The target is an MmcQ-like protein from Pseudomonadota. Its binding site spans several strands, a short helical stretch and the loops nearby, and it mixes aromatic side chains with positively charged ones.

The target sequence: MPQTPHQRAEAELTKHCLTFPETSAGPGWQTTRGLYVRQKMFCVFGAKGEPLNELTVIMKLPISAEMAAELPFVREARGWFKQHNWVTAHFGSSDDVLAEIETLKGWLKQSYVAVAPKKLGRMLP

The starting binder, a nanobody of 115 residues: QLQLVESGGGLVQAGGSMRLSCAASRNVSNYEVGWHRQAPGKQRELVAKILEDQTKYADSVKGRFTISRDNTKNTVYLQMNSLKVEDTAVYYCAASPPVDDDDYWGQGTQVTVSS

This is the structural model for those sequences.
């Protein structure tokens, strides 16, 4: 079965993040998929009941959170997570998630750096 | 599918100390994890919660209780010092994901503080 654009975006973003030092993929909650630096999650893909032609991406954006909140695909994070600069991006079935790949890669680097020990964050170009 | 199991409860004299543990079946580093308690006939109330490196406490327990976690063991702790009779309750561990989704709850562990 051919992948949806949303599945392809998740796969490309996962591949990109796995090049970061000490990064691994593993389960999140329910059916979601997490990316971790050591024991700390810096990215979650998916949401409860999310169809294959949609994609939710959750990231920590201490630099970009305020500006990102003005974008049409960004949703307000739940409660205390918003105060910690966690941002939820949601791409529905009609959204062009592949057009945002470079933005998402930059944001995922920011999230990795925000979560990782400083030594590991300094290793990224 | 996340499971939480509380342990460490029991009987303790007022002024004593007790440590509760909440063992998670998988990584909870991206969860808001909290301890709640429910005394007989009362509503369940938040006691303490932790997200990343920050903590919050109910006013009634500040200075006496400390929440902490060990992500290598997928475990969250509640250290309870200077216990009072009014701390008697069933203590529950809860984990909330960063999106609007179901919270996960443990079965609870009884803490009884005798005078």

Residues are numbered sequentially along each chain, not by an antibody scheme. The target's W29, W80, F81, H84 and W86 supplied the rings, and its K48, K60 and R78 the charges. Each variant was compared with the parent, meaning the best design up to that point. All structures and outcomes here were computed, with no measured affinities behind them.

The series began with E52→T + D101→Y. In the binder's CDR2 loop, E52 formed a salt bridge with target K60, lay against H84 and hydrogen-bonded to W86, while in CDR3 the backbone of D101 bonded to target R78. The predicted interaction lost a great deal of strength against the parent, and no reliable bound structure emerged. Losing the salt bridge was a plausible cause, though either edit could have contributed.

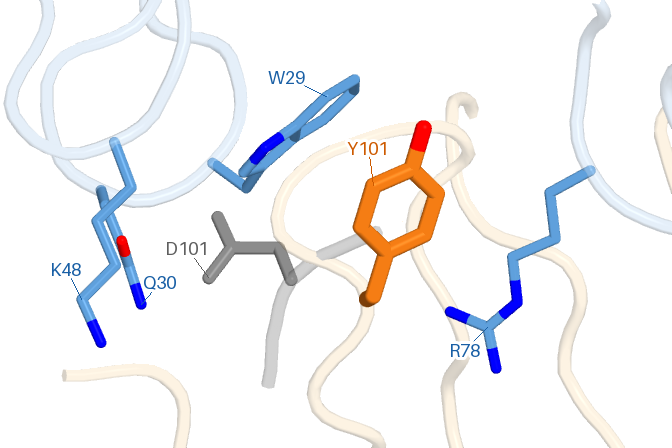
The D101→Y edit, with the old side chain in gray, the new one in orange, and target W29, Q30, K48 and R78 in blue. Here and below, any dashes link polar atoms that lie close in one sampled model; the text goes by what most predictions agree on, which may be fewer bonds.

Q54→S shortened a CDR2 glutamine that rested against target H84. This variant's predicted affinity was higher than the parent's, and it became the new parent. Serine hydrogen-bonded to H84 and touched target W80, suggesting that a small polar group fitted well beside the two rings.

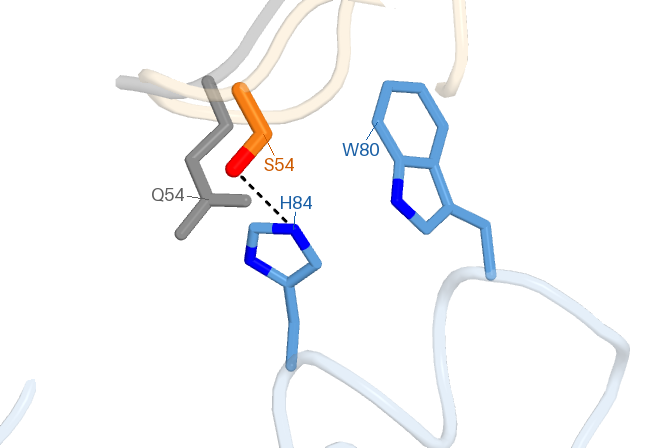
Q54→S beside target W80 and H84.

P97→I + D100→L changed CDR3, where P97 sat against target W29 and bonded through its backbone to R78, and D100 only grazed that arginine. With both edits made, the binder was expected to grip far more loosely than the parent. It could not be placed on the target with confidence, so no contacts were available to explain why.

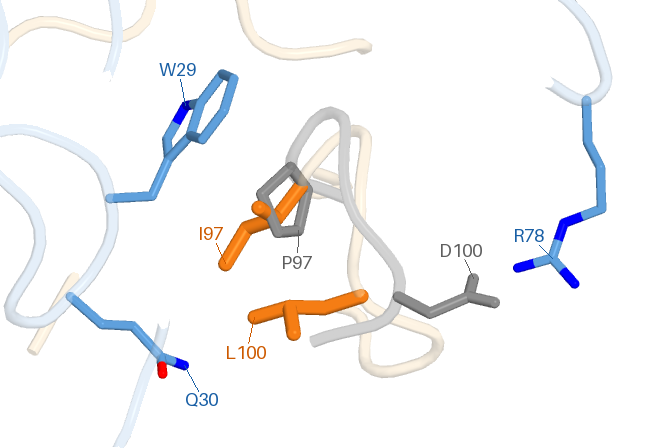
P97→I + D100→L near target W29, Q30 and R78.

E52→G removed the side chain that paired with target K60 and, in this parent, hydrogen-bonded to both H84 and W86. The modelled interaction weakened sharply, leaving no dependable binding arrangement. Glycine can replace neither the charge nor the side-chain hydrogen bonds, so the glutamate was probably an anchor.

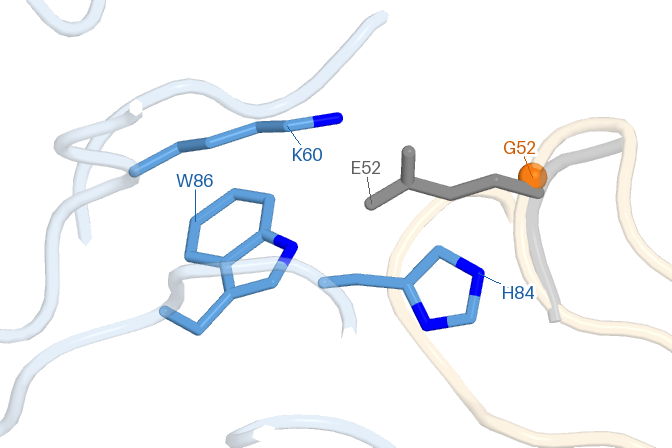
E52→G with target K60, H84 and W86.

P97→I was then made alone, replacing the proline that met target W29 and R78. Predicted affinity rose above the parent's, and the edit was kept. Isoleucine stayed against W29, and binder N30 joined it there, although the backbone bond from position 97 to R78 and the CDR1 loop's bonds to target Q39 disappeared. A branched hydrocarbon may have covered the tryptophan better. The result also pointed to D100→L as the damaging half of the earlier pair.

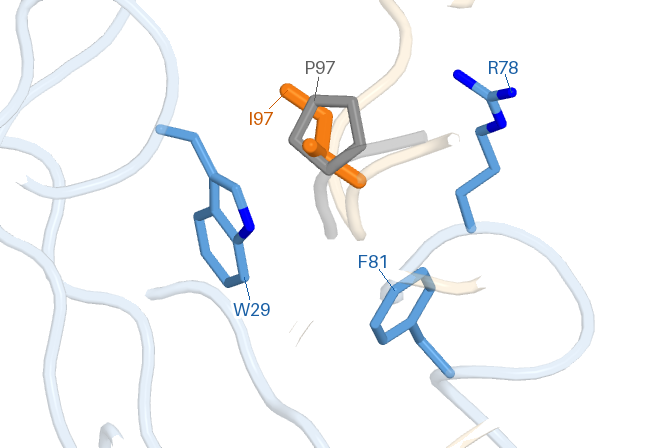
P97→I among target W29, R78 and F81.

E32→L swapped a CDR1 glutamate lying against target W80 and F81 for a hydrophobic residue. The binder's computed grip was looser than the parent's. Leucine touched the same rings, but binder P98 and D101 lost their backbone bonds to target R78. The cost may therefore have come from a shift in CDR3.

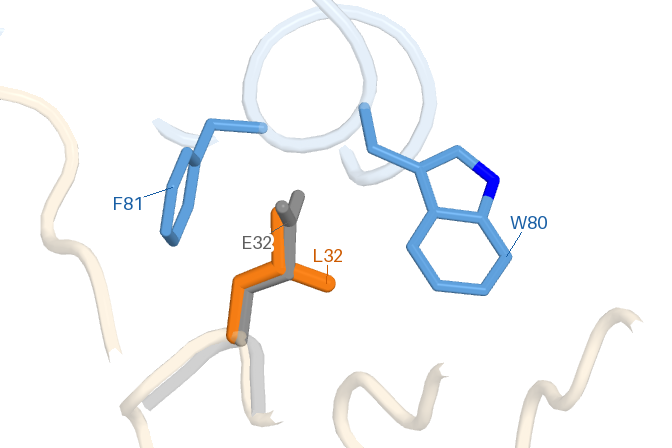
E32→L next to target W80 and F81.

Y31→F took the hydroxyl off a CDR1 tyrosine that leaned on target W29. The predicted interaction lost strength against the parent. Phenylalanine still met W29 and CDR1 regained its bonds to target Q39, but binder N30 left W29 and P98 lost its backbone bond to target R78. A polar group on this ring may help to seat the loops.

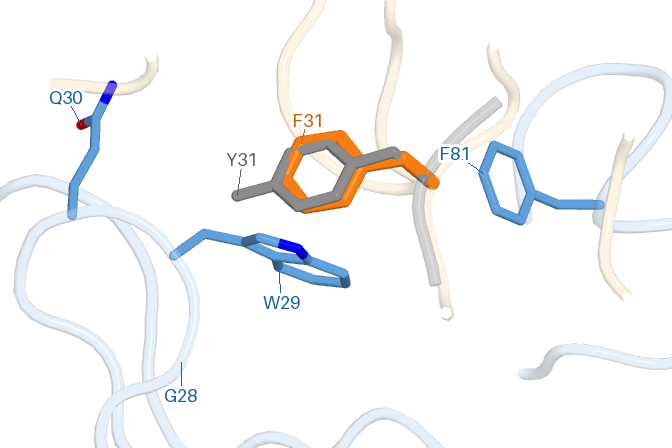
Y31→F with target G28, W29, Q30 and F81.

S29→V + Y104→F altered a CDR1 serine that just brushed target Q39 and a CDR3 tyrosine that touched and hydrogen-bonded to target Q30. Affinity was predicted to be higher than the parent's, and both edits were carried forward. Valine settled against target K40, binder R26 gained a hydrogen bond to target Y36, and phenylalanine hardly reached Q30. Lysine's hydrocarbon stem is a reasonable partner for valine, but this variant alone could not divide the credit.

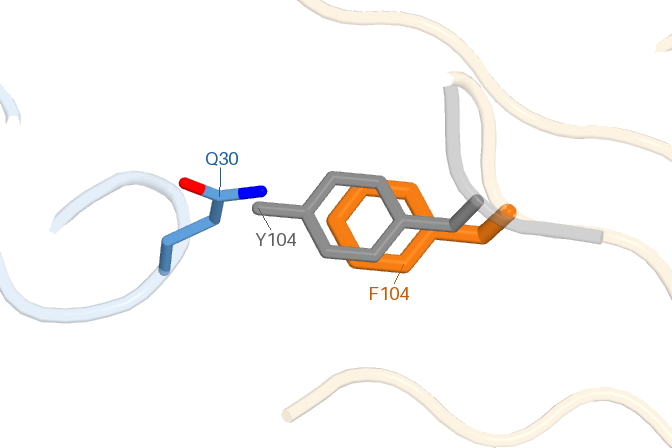
Y104→F beside target Q30.

E52→D shortened the acid that engaged target K60, H84 and W86. Once this edit was made, the modelled binder held on more loosely than the parent. Aspartate kept the salt bridge and hydrogen-bonded to both rings, but it no longer packed against H84, and binder D101 lost a bond to target Q30. Glutamate's extra reach seemed to matter along with its charge.

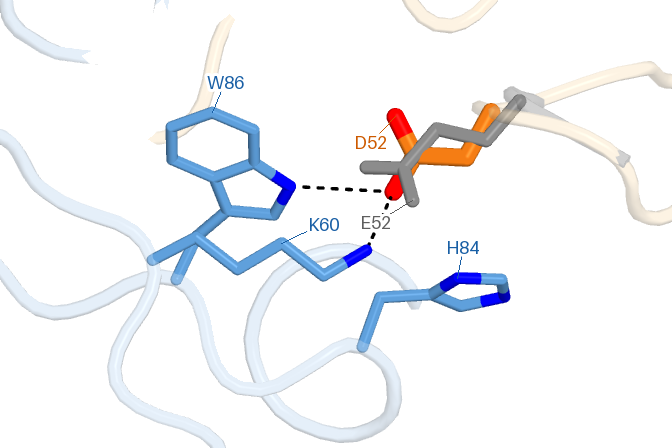
E52→D facing target K60, H84 and W86.

In I50→W + P98→A, the CDR2 isoleucine had only skimmed target W80, whereas the CDR3 proline had nestled among target W29, I58 and F81 and bonded backbone to backbone with R78. The computed interaction was much weaker than the parent's, with no trustworthy bound structure. Alanine may have underfilled the hydrophobic patch, or tryptophan may have crowded CDR2.

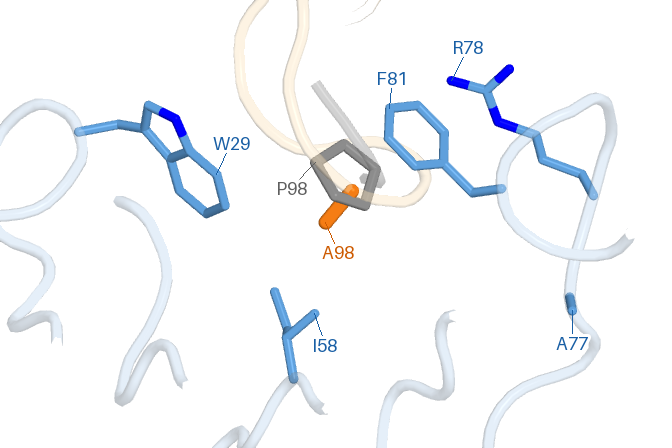
P98→A among target W29, I58, A77, R78 and F81.

F104→Y restored tyrosine where phenylalanine made only glancing contact with target Q30. Predicted affinity was about the same, and the parent kept F104. Tyrosine scarcely touched Q30 either. Since the hydroxyl made so little difference, S29→V probably accounted for the earlier gain.

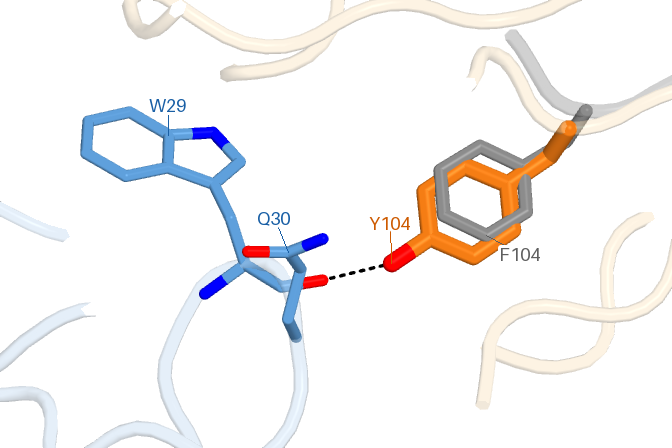
F104→Y near target W29 and Q30.

S54→Y put a large ring in place of the serine that touched target W80 and hydrogen-bonded to H84. The expected grip was looser than the parent's. Tyrosine contacted both residues and bonded to target K60, but the hydrogen bond to H84 was gone, and binder L51 and E52 stopped packing against that histidine. The added bulk apparently made its contacts at its neighbours' expense.

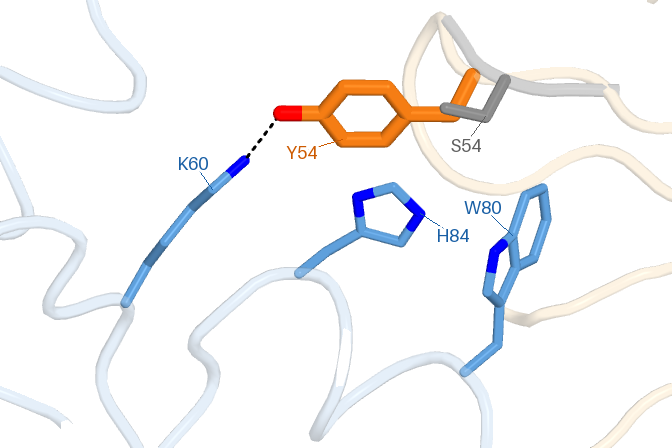
S54→Y with target K60, W80 and H84.

Y31→W enlarged the binder's ring resting on target W29. The predicted interaction kept roughly the strength of the parent, which stayed in place. Tryptophan lay against W29 too, with no contacts changed elsewhere. Like tyrosine and unlike phenylalanine, it carries a polar group, which might explain the tolerance, although neither group was seen bonding to the target in this comparison.

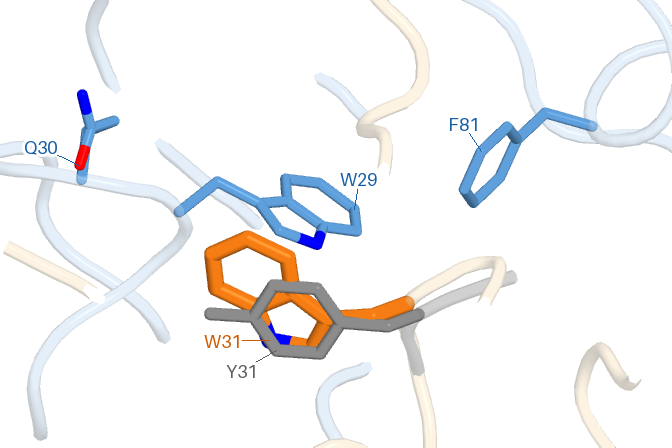
Y31→W alongside target W29, Q30 and F81.

D100→F + D103→E changed two CDR3 aspartates, the first at the fringe of target R78 and the second salt-bridged to it. Computed affinity fell far below the parent's. Phenylalanine found target A47 and binder V99 moved against target W29, I58 and F81, but E103 had no stable partner, and binder E32 and L51 came away from F81. The broken salt bridge and a rearranged loop were both plausible causes.

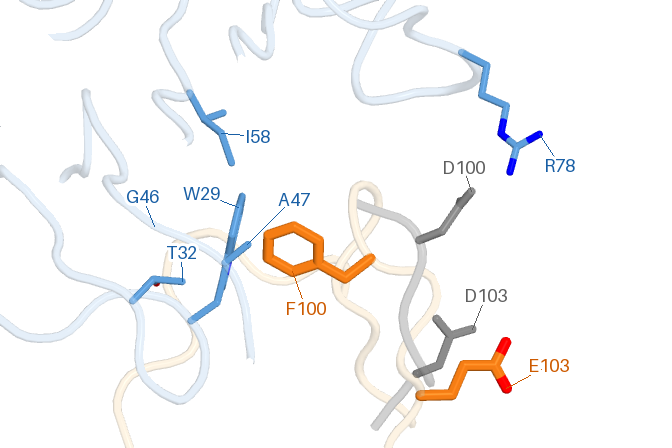
D100→F + D103→E with target W29, A47, I58 and R78.

K49→Y replaced a CDR2 lysine lying against target W80. With this edit, the binder was predicted to grip much more loosely than the parent. Tyrosine also contacted W80, but binder P98 and D101 lost their backbone bonds to target R78, and D101 let go of target Q30. A rigid ring may have disturbed the seating of CDR3 where a flexible lysine did not.

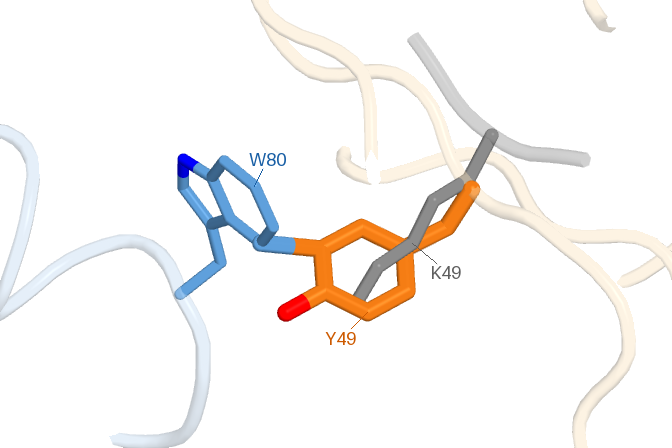
K49→Y beside target W80.

V29→A + N30→Y edited neighbours in CDR1. The valine rested on target K40, while the asparagine touched target W29 and M41, bonding to the former through its own backbone and to the backbone of the latter through its side chain. The modelled interaction lost strength against the parent. Alanine made no lasting contact. Tyrosine reached further, to target K40 and W86, but gave up the M41 bond, so either edit could have been costly.

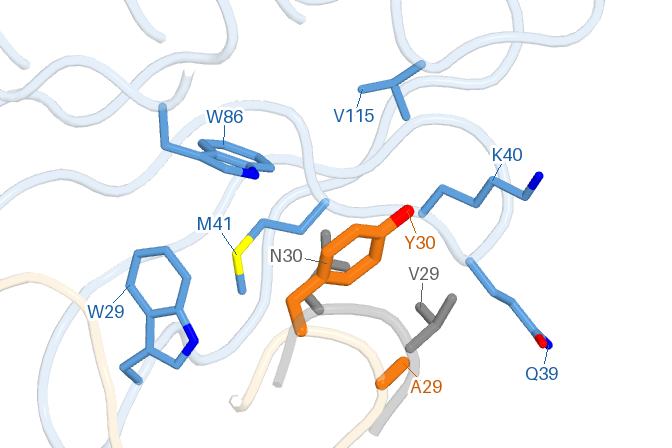
V29→A + N30→Y near target W29, Q39, K40, M41 and W86.

R26→M + N30→W replaced that same asparagine along with a CDR1 arginine that hydrogen-bonded to target Y36 and the backbone of P27 and G28. Predicted affinity was far lower than the parent's, and the binder's position became uncertain. Both edits removed side chains that bonded to the target's backbone, which may have loosened the loop.

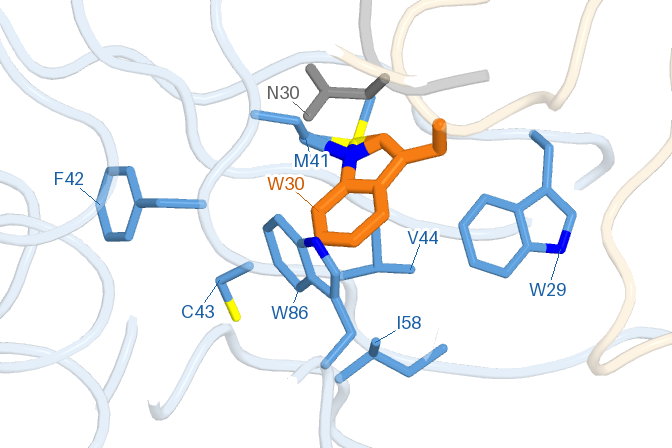
N30→W with target W29, M41, F42, C43, V44, I58 and W86.

N30→W alone changed the asparagine at target W29 and M41 while leaving binder R26 intact. The computed grip was much looser than the parent's. Tryptophan spread across target W29, K40, M41 and W86, yet it lacked the bond to the M41 backbone, and binder D101 lost its bond to target R78. Broader contact seemingly could not replace a well-placed polar group.

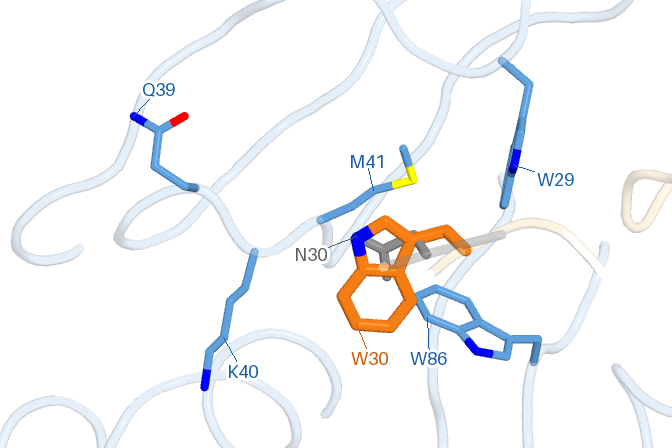
N30→W among target W29, Q39, K40, M41 and W86.

N30→P put a compact, rigid residue at the same spot against target W29 and M41. The predicted interaction was weaker than the parent's. Proline still touched both and kept the backbone bond to W29, but the M41 bond vanished, as did those from binder R26 to target P27 and Y36. Tyrosine and tryptophan had forfeited the M41 bond too, making it a likely part of asparagine's advantage.

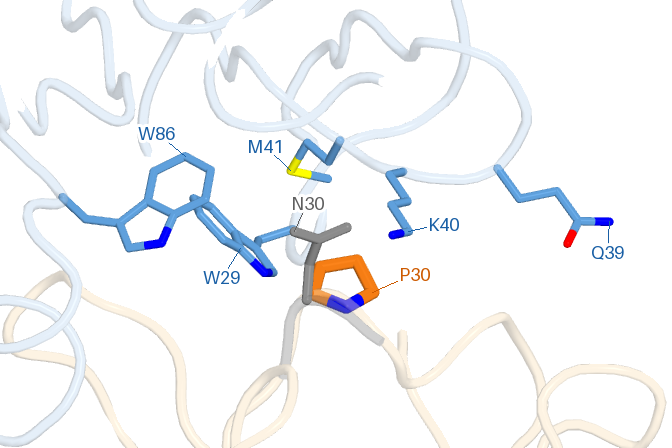
N30→P beside target W29, Q39, K40, M41 and W86.

The best design overall carried S29→V + Q54→S + P97→I + Y104→F. Its predicted binding was far better than that of the start, and its interface was modelled with moderate confidence.

The final sequence: QLQLVESGGGLVQAGGSMRLSCAASRNVVNYEVGWHRQAPGKQRELVAKILEDSTKYADSVKGRFTISRDNTKNTVYLQMNSLKVEDTAVYYCAASIPVDDDDFWGQGTQVTVSS

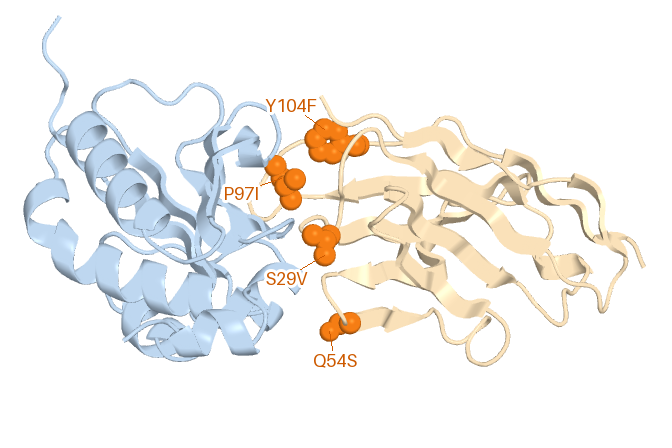
The whole final complex, with the target in pale blue, the binder in pale orange and the side chains that differ from the start as orange spheres.

Against this target, the predictions favored hydrophobic contact framed by precise polar bonds. Target W29 was best met by the binder's isoleucine at 97 and tyrosine or tryptophan at 31, with P98 also reaching target I58 and F81. Valine at binder position 29 suited target K40. Around target W80, F81 and H84, the preferred binder kept E32, K49 and L51 and had a small hydrogen-bonding serine at 54.

Among the binder's polar contacts, the best supported were a full-length glutamate at 52, facing target K60, H84 and W86, and an asparagine at 30, bonded to the backbone of target M41. Binder R26 and the salt bridge from D103 to target R78 also looked worth keeping, although, like P98, they were changed only alongside other edits. Binder position 104 accepted phenylalanine or tyrosine.

The predictions argued against shortening the binder's E52, replacing N30, using phenylalanine at 31 or leucine at 32, placing tyrosine at 49 or 54, and probably making D100 hydrophobic. Although the site is rich in aromatic residues, adding rings to the binder was repeatedly predicted to weaken binding, often with the loss of hydrogen bonds elsewhere in the interface.